# A nanobody against an inclusion body protein

The starting design is a 119-residue nanobody that sits across several strands and neighbouring loops of its target, an inclusion body protein from Alphaproteobacteria.

Target sequence: MATINIMVAVDVETAQSTASGNVITKGLYMIDTTGYEGTAEGGNELTTPCNAGDTLVWTIYPINPSDNIAITGFTGTAVNDKIFQNLGQQKTPAGVVYWTCAINFGTQSGSYQYSLNISMSGKSYTYDPFVKVTAN

Starting nanobody: EVQLVESGGGLVQAGGSLRLSCAASGFTVSDYIMYWYRQAPGKQRVVVASINTDGGTNYSNSVKGRFTISRDNAKNTVYLQMNSLKPEDTAVYYCARLVPSGGLFTLHWGQGTQVTVSS

A model of the two together, with the target as the first chain:
């Protein structure tokens, strides 16, 4: 049983200026609360270890607080194969926006790619991390 | 003071039904994702059902079709209706709230209520 927090920090200027098309290559940093240390800047893919049935929570923050950034959705294998159940955006009473899902209890052990769709200053970008699921 | 108080547990024969209640105080249940978890003897605590702020629900495969999570906002209470109970459903059932704490989201737990399903 776990609630796993996945935190995304973005240097919006760097991410936009170095993107390959709409794919973020630098300036995006992901960490999670599973004891994983750091994601290397740009081009690296966070792999979050989890168990089937775990709750995942994503939050996103701009490194420069005056920048506008939001997760706008998810695509990729984890979405298409219904690994992420009840995936959706939520907001706390204080207005903090987050995304959450449950890892489908029936998920077989394996690594499942997903893509974060991210809006930065009104333009759309993607970044492609993974979850590594241990079956129940 | 924030509290989650579970009730409605007990001993029931296989095939029977129970309705668990989670009475909340100190916050509004519809503002948070609320969960039912269970912990069987010697096993880890696992999610059974959830209800989102917009009312969307999710269930583990082992209970889907038999259990229903709901809430009554006027009573500030979350329910778990458990039908067609099996001995494998024997566990302590916990209500939980997903809350922000120091920039992270964590679960705030109730004290639990015992459900025992006899053959």
């Amino acid at each position: 049983m776990a609630t796993i927090n996945i935190m995304v920090a973005v240097d919006v200027e760097t991410a936009q200026s170095t993107a390959s098309g709409n794919v973020i290559t630098k300036g995006l940093y992901m960490i999670d609360t599973t004891g994983y240390e750091g994601t290397a800047e740009g081009g690296n893919e966070l792999t979050t270890p989890c168990n089937a049935g775990d709750t995942l929570v994503w939050t996103i923050y701009p490194i420069n607080p005056s920048d506008n950034i939001a997760i706008t959705g998810f695509t990729g294998t984890a979405v298409n194969d219904k690994i992420f159940q009840n995936l959706g955006q939520q907001k706390t009473p204080a207005g903090v926006v987050y995304w959450t899902c449950a890892i489908n209890f029936g998920t077989q052990s394996g690594s499942y790619q997903y893509s974060l769709n991210i809006s930065m200053s009104g333009k759309s970008y993607t970044y492609d991390p993974f979850v590594k699921v241990t079956a129940n | 003071e924030v509290q989650l108080v579970e009730s409605g547990g007990g001993l029931v024969q296989a095939g029977g039904s129970l309705r668990l209640s989670c009475a909340a105080s100190g916050f509004t249940v519809s503002d948070y994702i609320m969960y039912w978890y269970r912990q069987a003897p010697g096993k880890q605590r696992v999610v059974v059902a959830s209800i989102n702020t917009d009312g969307g629900t999710n269930y583990s495969n082992s209970v889907k079709g038999r259990f229903t999570i709901s809430r009554d906002n006027a009573k500030n209470t979350v329910y778990l209706q458990m039908n067609s109970l099996k001995p494998e459903d024997t566990a302590v059932y916990y209500c939980a709230r997903l809350v922000p704490s120091g920039g992270l989201f964590t679960l705030h737990w109730g004290q639990g209520t015992q459900v025992t399903v006899s053959s």

Every structure and binding outcome here is computed, not measured. Numbering runs sequentially along each chain rather than by an antibody scheme.

In CDR3, binder F105 makes a backbone hydrogen bond to target N5 and lies against V57, T59, T92 and Y98, while binder L104 covers target N5, M7 and T33. In CDR1, D31 and Y32 rest on target P93, I33 on target T100, and Y35 on target T55. T53 of CDR2 hydrogen-bonds to target Q90. The target has its own F105, which meets framework residues V47, S60 and N61.

Substitutions are always in the binder. Each design is compared with its parent, the best design so far.

## The CDR1 and CDR2 contacts

Binder D54 has no steady contact with the target. Is predicted binding lower or higher after D54Q?

Higher, and this design becomes the parent. Q54 hydrogen-bonds to target Q90, probably because the longer, neutral amide reaches a partner that aspartate cannot.

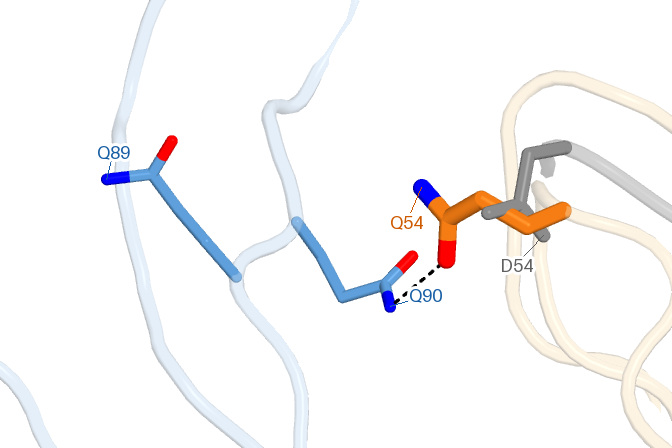
D54Q beside target Q89 and Q90, with the old side chain gray, the new one orange and target residues blue. In every panel, a dashed line is a polar contact in that particular model; a bond that most other predictions lack is treated as absent in the text.

Binder D31 rests on target P93. Would the nanobody be expected to bind better or worse after D31R?

Worse, so D31 stays. Arginine still meets P93, and the contacts do not explain the loss. Its greater length or opposite charge may suit this spot poorly.

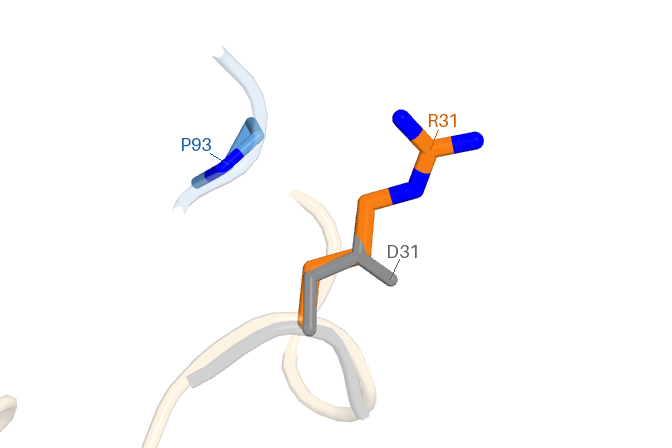
D31R beside target P93.

Binder G56 only grazes target N86, and binder N58 lightly brushes target Q85, N86, A102 and F105. Does G56N+N58L give a better, worse or equivalent predicted binder?

A better one, and both substitutions carry forward. N56 remains marginal, whereas L58 settles against target Q85 and N86. Leucine plausibly covers the carbon portions of these polar residues, though this design alone cannot separate the two substitutions.

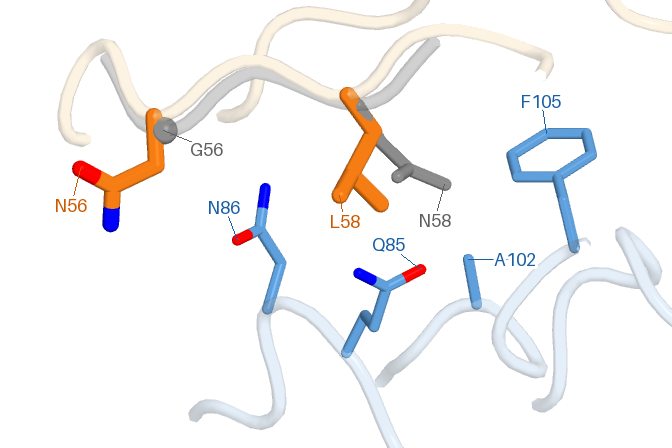
G56N+N58L with target Q85, N86, A102 and F105.

## CDR3 and CDR2 along the target's strands and loops

Binder L107 makes only glancing contact with target T3. Which direction does modelled binding move with L107D?

Downward, and the parent stands. D107 gains a hydrogen bond to target T3, and binder L58 picks up target A102. An added hydrogen bond need not be a net gain: it may fail to repay the cost of taking water away from a charged group.

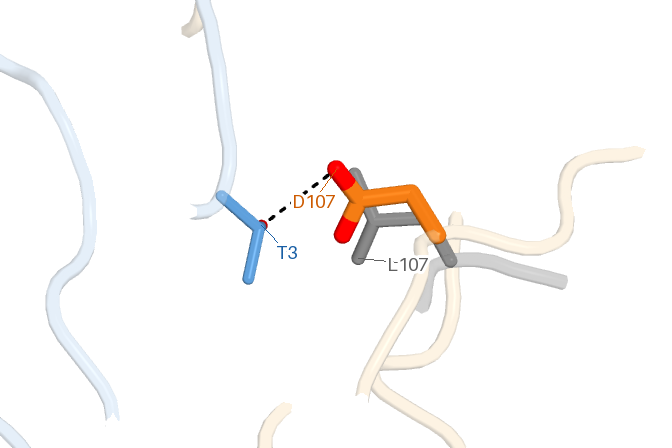
L107D beside target T3.

Binder L58 lies against target Q85 and N86, and binder P100 against target T92. Is computed binding lower or higher after L58A+P100L?

Neither; it is essentially the same, and the parent is kept. A58 holds only target Q85, while L100 reaches both T92 and V96. Binder T53 gains a backbone hydrogen bond to target Q90, and binder L104 loses target T33. A loss from shrinking one side chain may offset a gain from enlarging the other, or both may matter little.

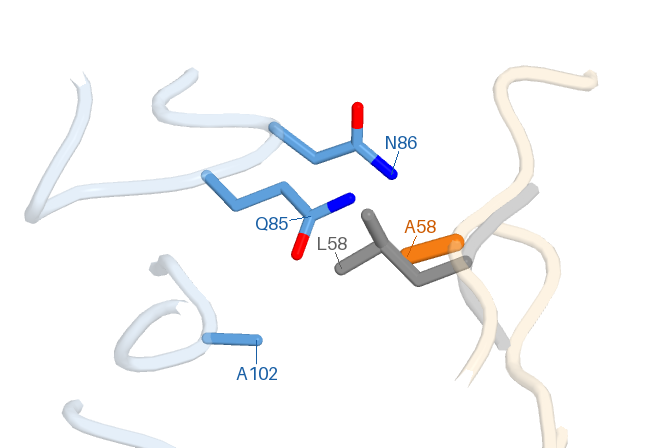
L58A with target Q85, N86 and A102.

In the current parent, Q54 only skims target Q89 and Q90, and P100 sits on target T92. Should Q54L+P100K make predicted binding better or worse?

Worse, so neither is kept. L54 has no steady partner, K100 meets target V96 instead of T92, and binder N52 now touches target Q90. Losing the amide at 54 or placing a charge beside a valine could each be responsible.

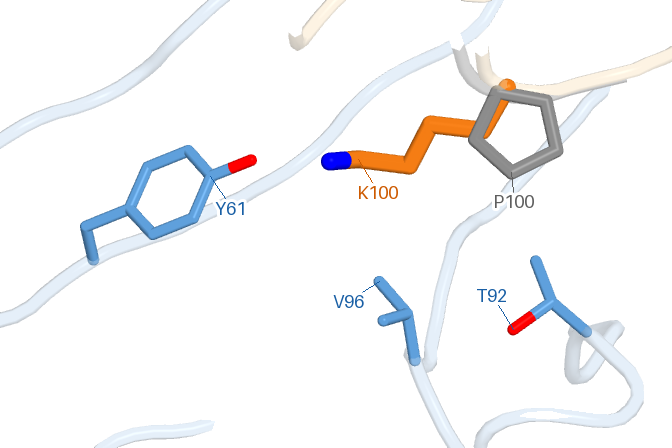
P100K with target Y61, T92 and V96.

Binder L58 still covers target Q85 and N86. Is the design with L58N, which restores the starting residue, predicted to be better, worse or equivalent?

Worse, and L58 stays. Asparagine makes only faint contact with target Q85, N86 and A102. Because binder N56 is unchanged, this comparison isolates the value of leucine, whose closer nonpolar fit is the likely reason.

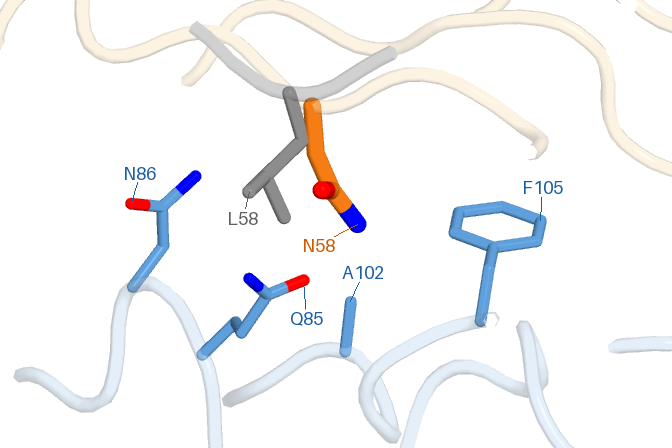
L58N with target Q85, N86, A102 and F105.

## Around target P93 and the CDR3 tip

Binder D31 remains against target P93. Which way does predicted binding move with D31K?

Downward, and the substitution is dropped. K31 keeps the proline contact, but binder F105 loses target T59. Lysine and arginine have now both fared poorly here, which could reflect their charge, their size or something particular to aspartate.

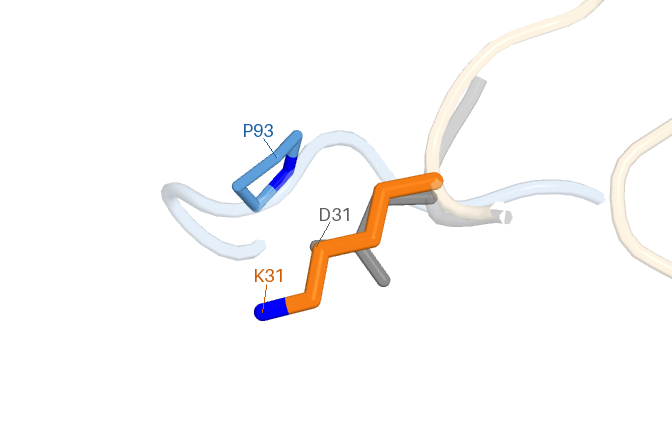
D31K beside target P93.

In this parent, binder F105 lies among target V57, T59, T92, V96 and Y98, with its backbone bonded to N5. Is modelled binding lower or higher after F105H?

Much lower, so phenylalanine stays. H105 keeps the backbone bond and target V57 and Y98, but loses T59, T92 and V96. A new backbone hydrogen bond from binder G103 to target Y61 does not compensate. This patch of methyl groups and an aromatic ring apparently suits a phenyl group much better than a smaller, more polar imidazole.

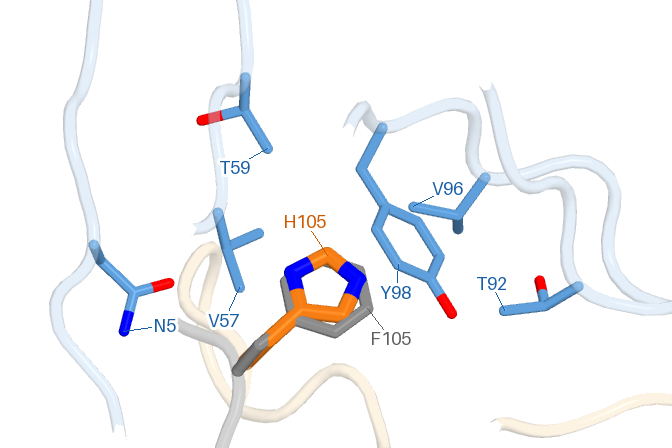
F105H among target N5, V57, T59, T92, V96 and Y98.

Binder Y32 leans on target P93, and binder L104 on target N5, M7 and T33. Would binding be expected to get better or worse after Y32S+L104W?

Worse, and the parent is unchanged. W104 keeps the leucine's partners and adds target I31, but S32 has no steady contact. Aromatic rings stack well on proline, so losing the tyrosine is a plausible cause, although the bulk of tryptophan may also carry a cost.

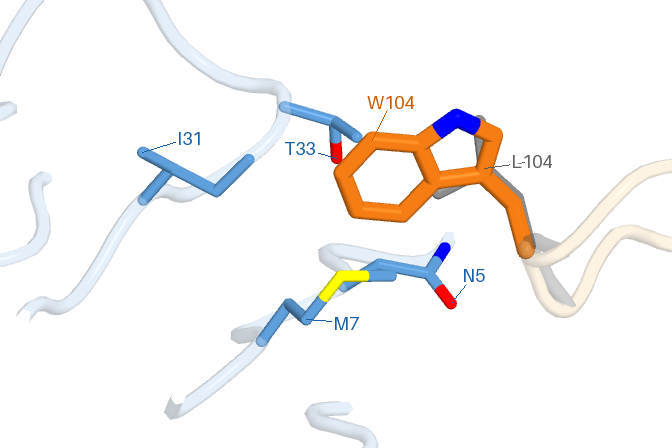
L104W with target N5, M7, I31 and T33.

## CDR1 and the target's strand surface

Binder D31 touches target P93, while binder L98 now only brushes target T3, V57, Y98 and T100. Does D31A+L98V yield a better, worse or equivalent predicted binder?

A far worse one, which is set aside. The nanobody cannot be placed reliably on the target, so there are no new contacts to interpret. Shortening either side chain might remove support for a binding loop.

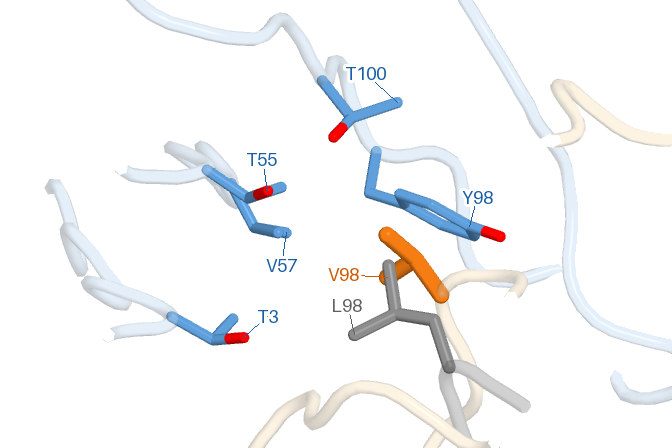
L98V with target T3, T55, V57, Y98 and T100.

Binder Y35 hydrogen-bonds to target T55 in this parent, and binder D31 meets target P93. In which direction does computed binding move with D31N+Y35R?

Sharply downward, and neither substitution is kept. Again no dependable binding arrangement emerges. Replacing an aromatic ring with a flexible, charged chain may disrupt the fit against the strands, but the change at 31 cannot be cleared of blame.

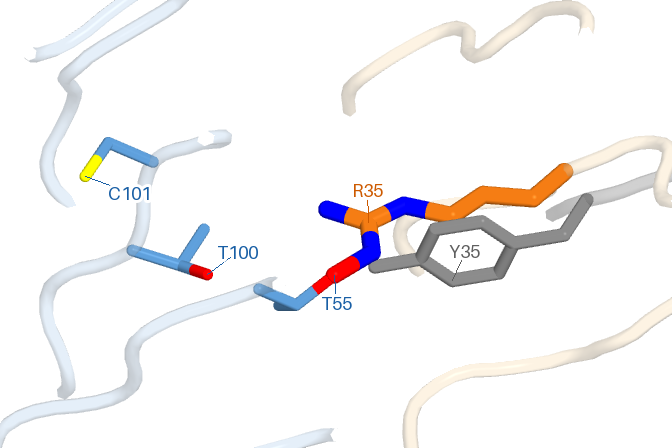
Y35R with target T55, T100 and C101.

Binder Y59 just grazes target F105, and binder D31 sits on target P93. Is predicted binding lower or higher after D31I+Y59F?

Much lower, so the parent stands. Both new residues keep the old contacts, while binder F105 loses target T59, a small change for so large a drop. Earlier results cast suspicion on position 31, where simply touching the proline seems insufficient, but this pair does not isolate it.

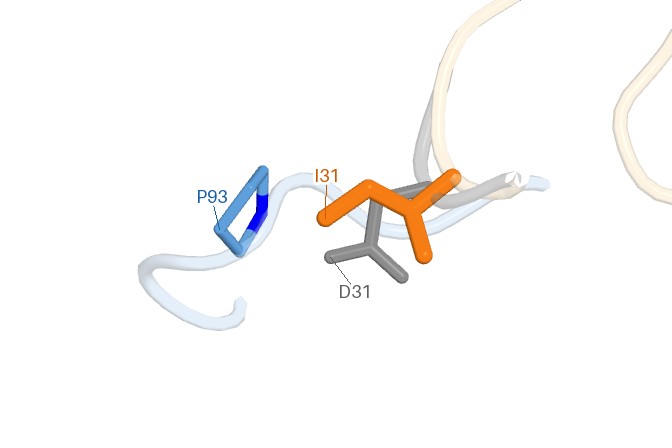
D31I beside target P93.

## The target strand from Q90 to T92

Binder P100 rests on target T92 and binder Y59 skims target F105, while binder S101 and T106 have no steady partners. Would the nanobody be predicted to bind better or worse after Y59F+P100L+S101E+T106R?

Better, and this design becomes the parent. L100 spans target T92 and V96, F59 stays marginal, and E101 and R106 make no steady target contact. Binder L58 gains target A102, and binder L104 loses target T33.

Leucine's added nonpolar contact is a plausible contributor, consistent with its possibly offsetting L58A earlier. Still, no substitution here is tested alone, and the charged residues could act through loop shape.

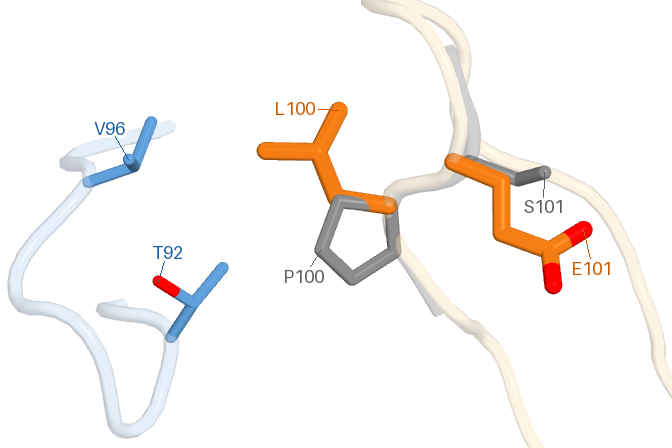
P100L+S101E with target T92 and V96.

In the new parent, Y35 only lightly touches target T55, and T53 hydrogen-bonds to target Q90. Is the design with Y35F+T53S predicted to be a better, worse or equivalent binder?

Far worse, so both original residues stay. The model gives no trustworthy placement from which to read contacts. Only a hydroxyl and a methyl group are removed, which suggests that at least one of them helps hold the interface in position.

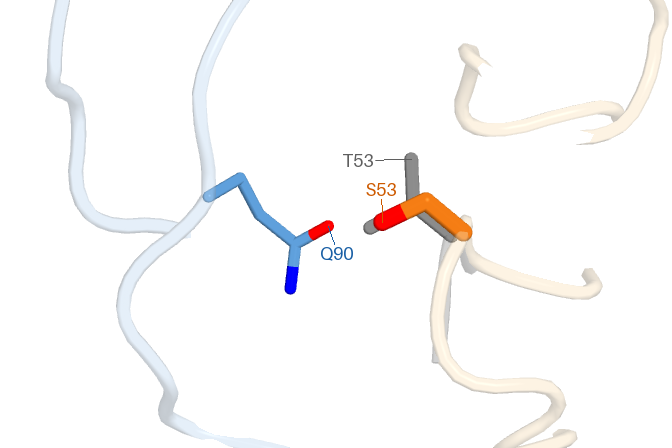
T53S laid onto the parent's pose, beside target Q90.

## The whole interface

The best design overall carries D54Q+G56N+N58L+Y59F+P100L+S101E+T106R. It is predicted to bind far better than the starting design, and its interface is modelled with confidence.

Final nanobody: EVQLVESGGGLVQAGGSLRLSCAASGFTVSDYIMYWYRQAPGKQRVVVASINTQGNTLFSNSVKGRFTISRDNAKNTVYLQMNSLKPEDTAVYYCARLVLEGGLFRLHWGQGTQVTVSS

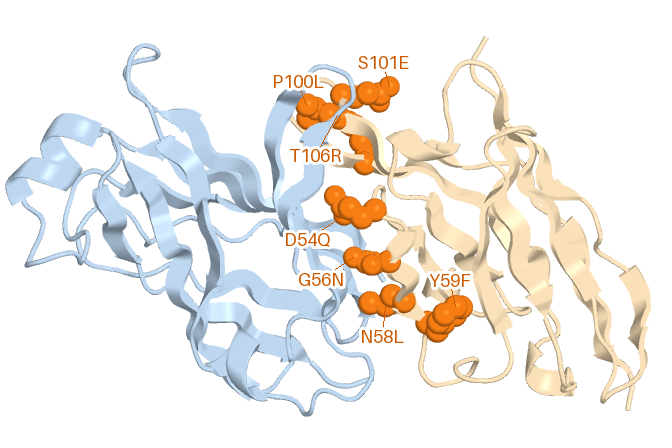
The final complex, with the target pale blue, the binder pale orange and side chains that differ from the start as orange spheres.

The predictions favor nonpolar CDR3 side chains on the target's strands. Binder F105 covers target V57, T59, T92 and Y98 while its backbone bonds to N5. Leucine at binder position 104 lies on target N5 and M7, and leucine at 100 spans target T92 and V96, though its separate benefit is unproven.

In CDR2, they favor neutral hydrogen-bonding side chains, T53 and Q54, facing target Q90. They also favor leucine at 58, which finally meets target Q85, N86, A102 and F105, beside a backbone hydrogen bond from binder T57 to target N86. The framework completes this side, with V47, S60 and N61 around target F105 and V46 on target M1.

In CDR1, they favor keeping D31 and Y32 on target P93, I33 against target Q90 and T100, and tyrosine at 35. Every design that replaces D31 or Y35 fares worse, although only D31R and D31K are tested alone.

The clearest things to avoid in the binder are a positive charge at 31, histidine at 105, asparagine at 58 and aspartate at 107. Shortening Y32, T53 or L98, or pairing Q54L with P100K, also calls for caution, on the weaker evidence of combined substitutions.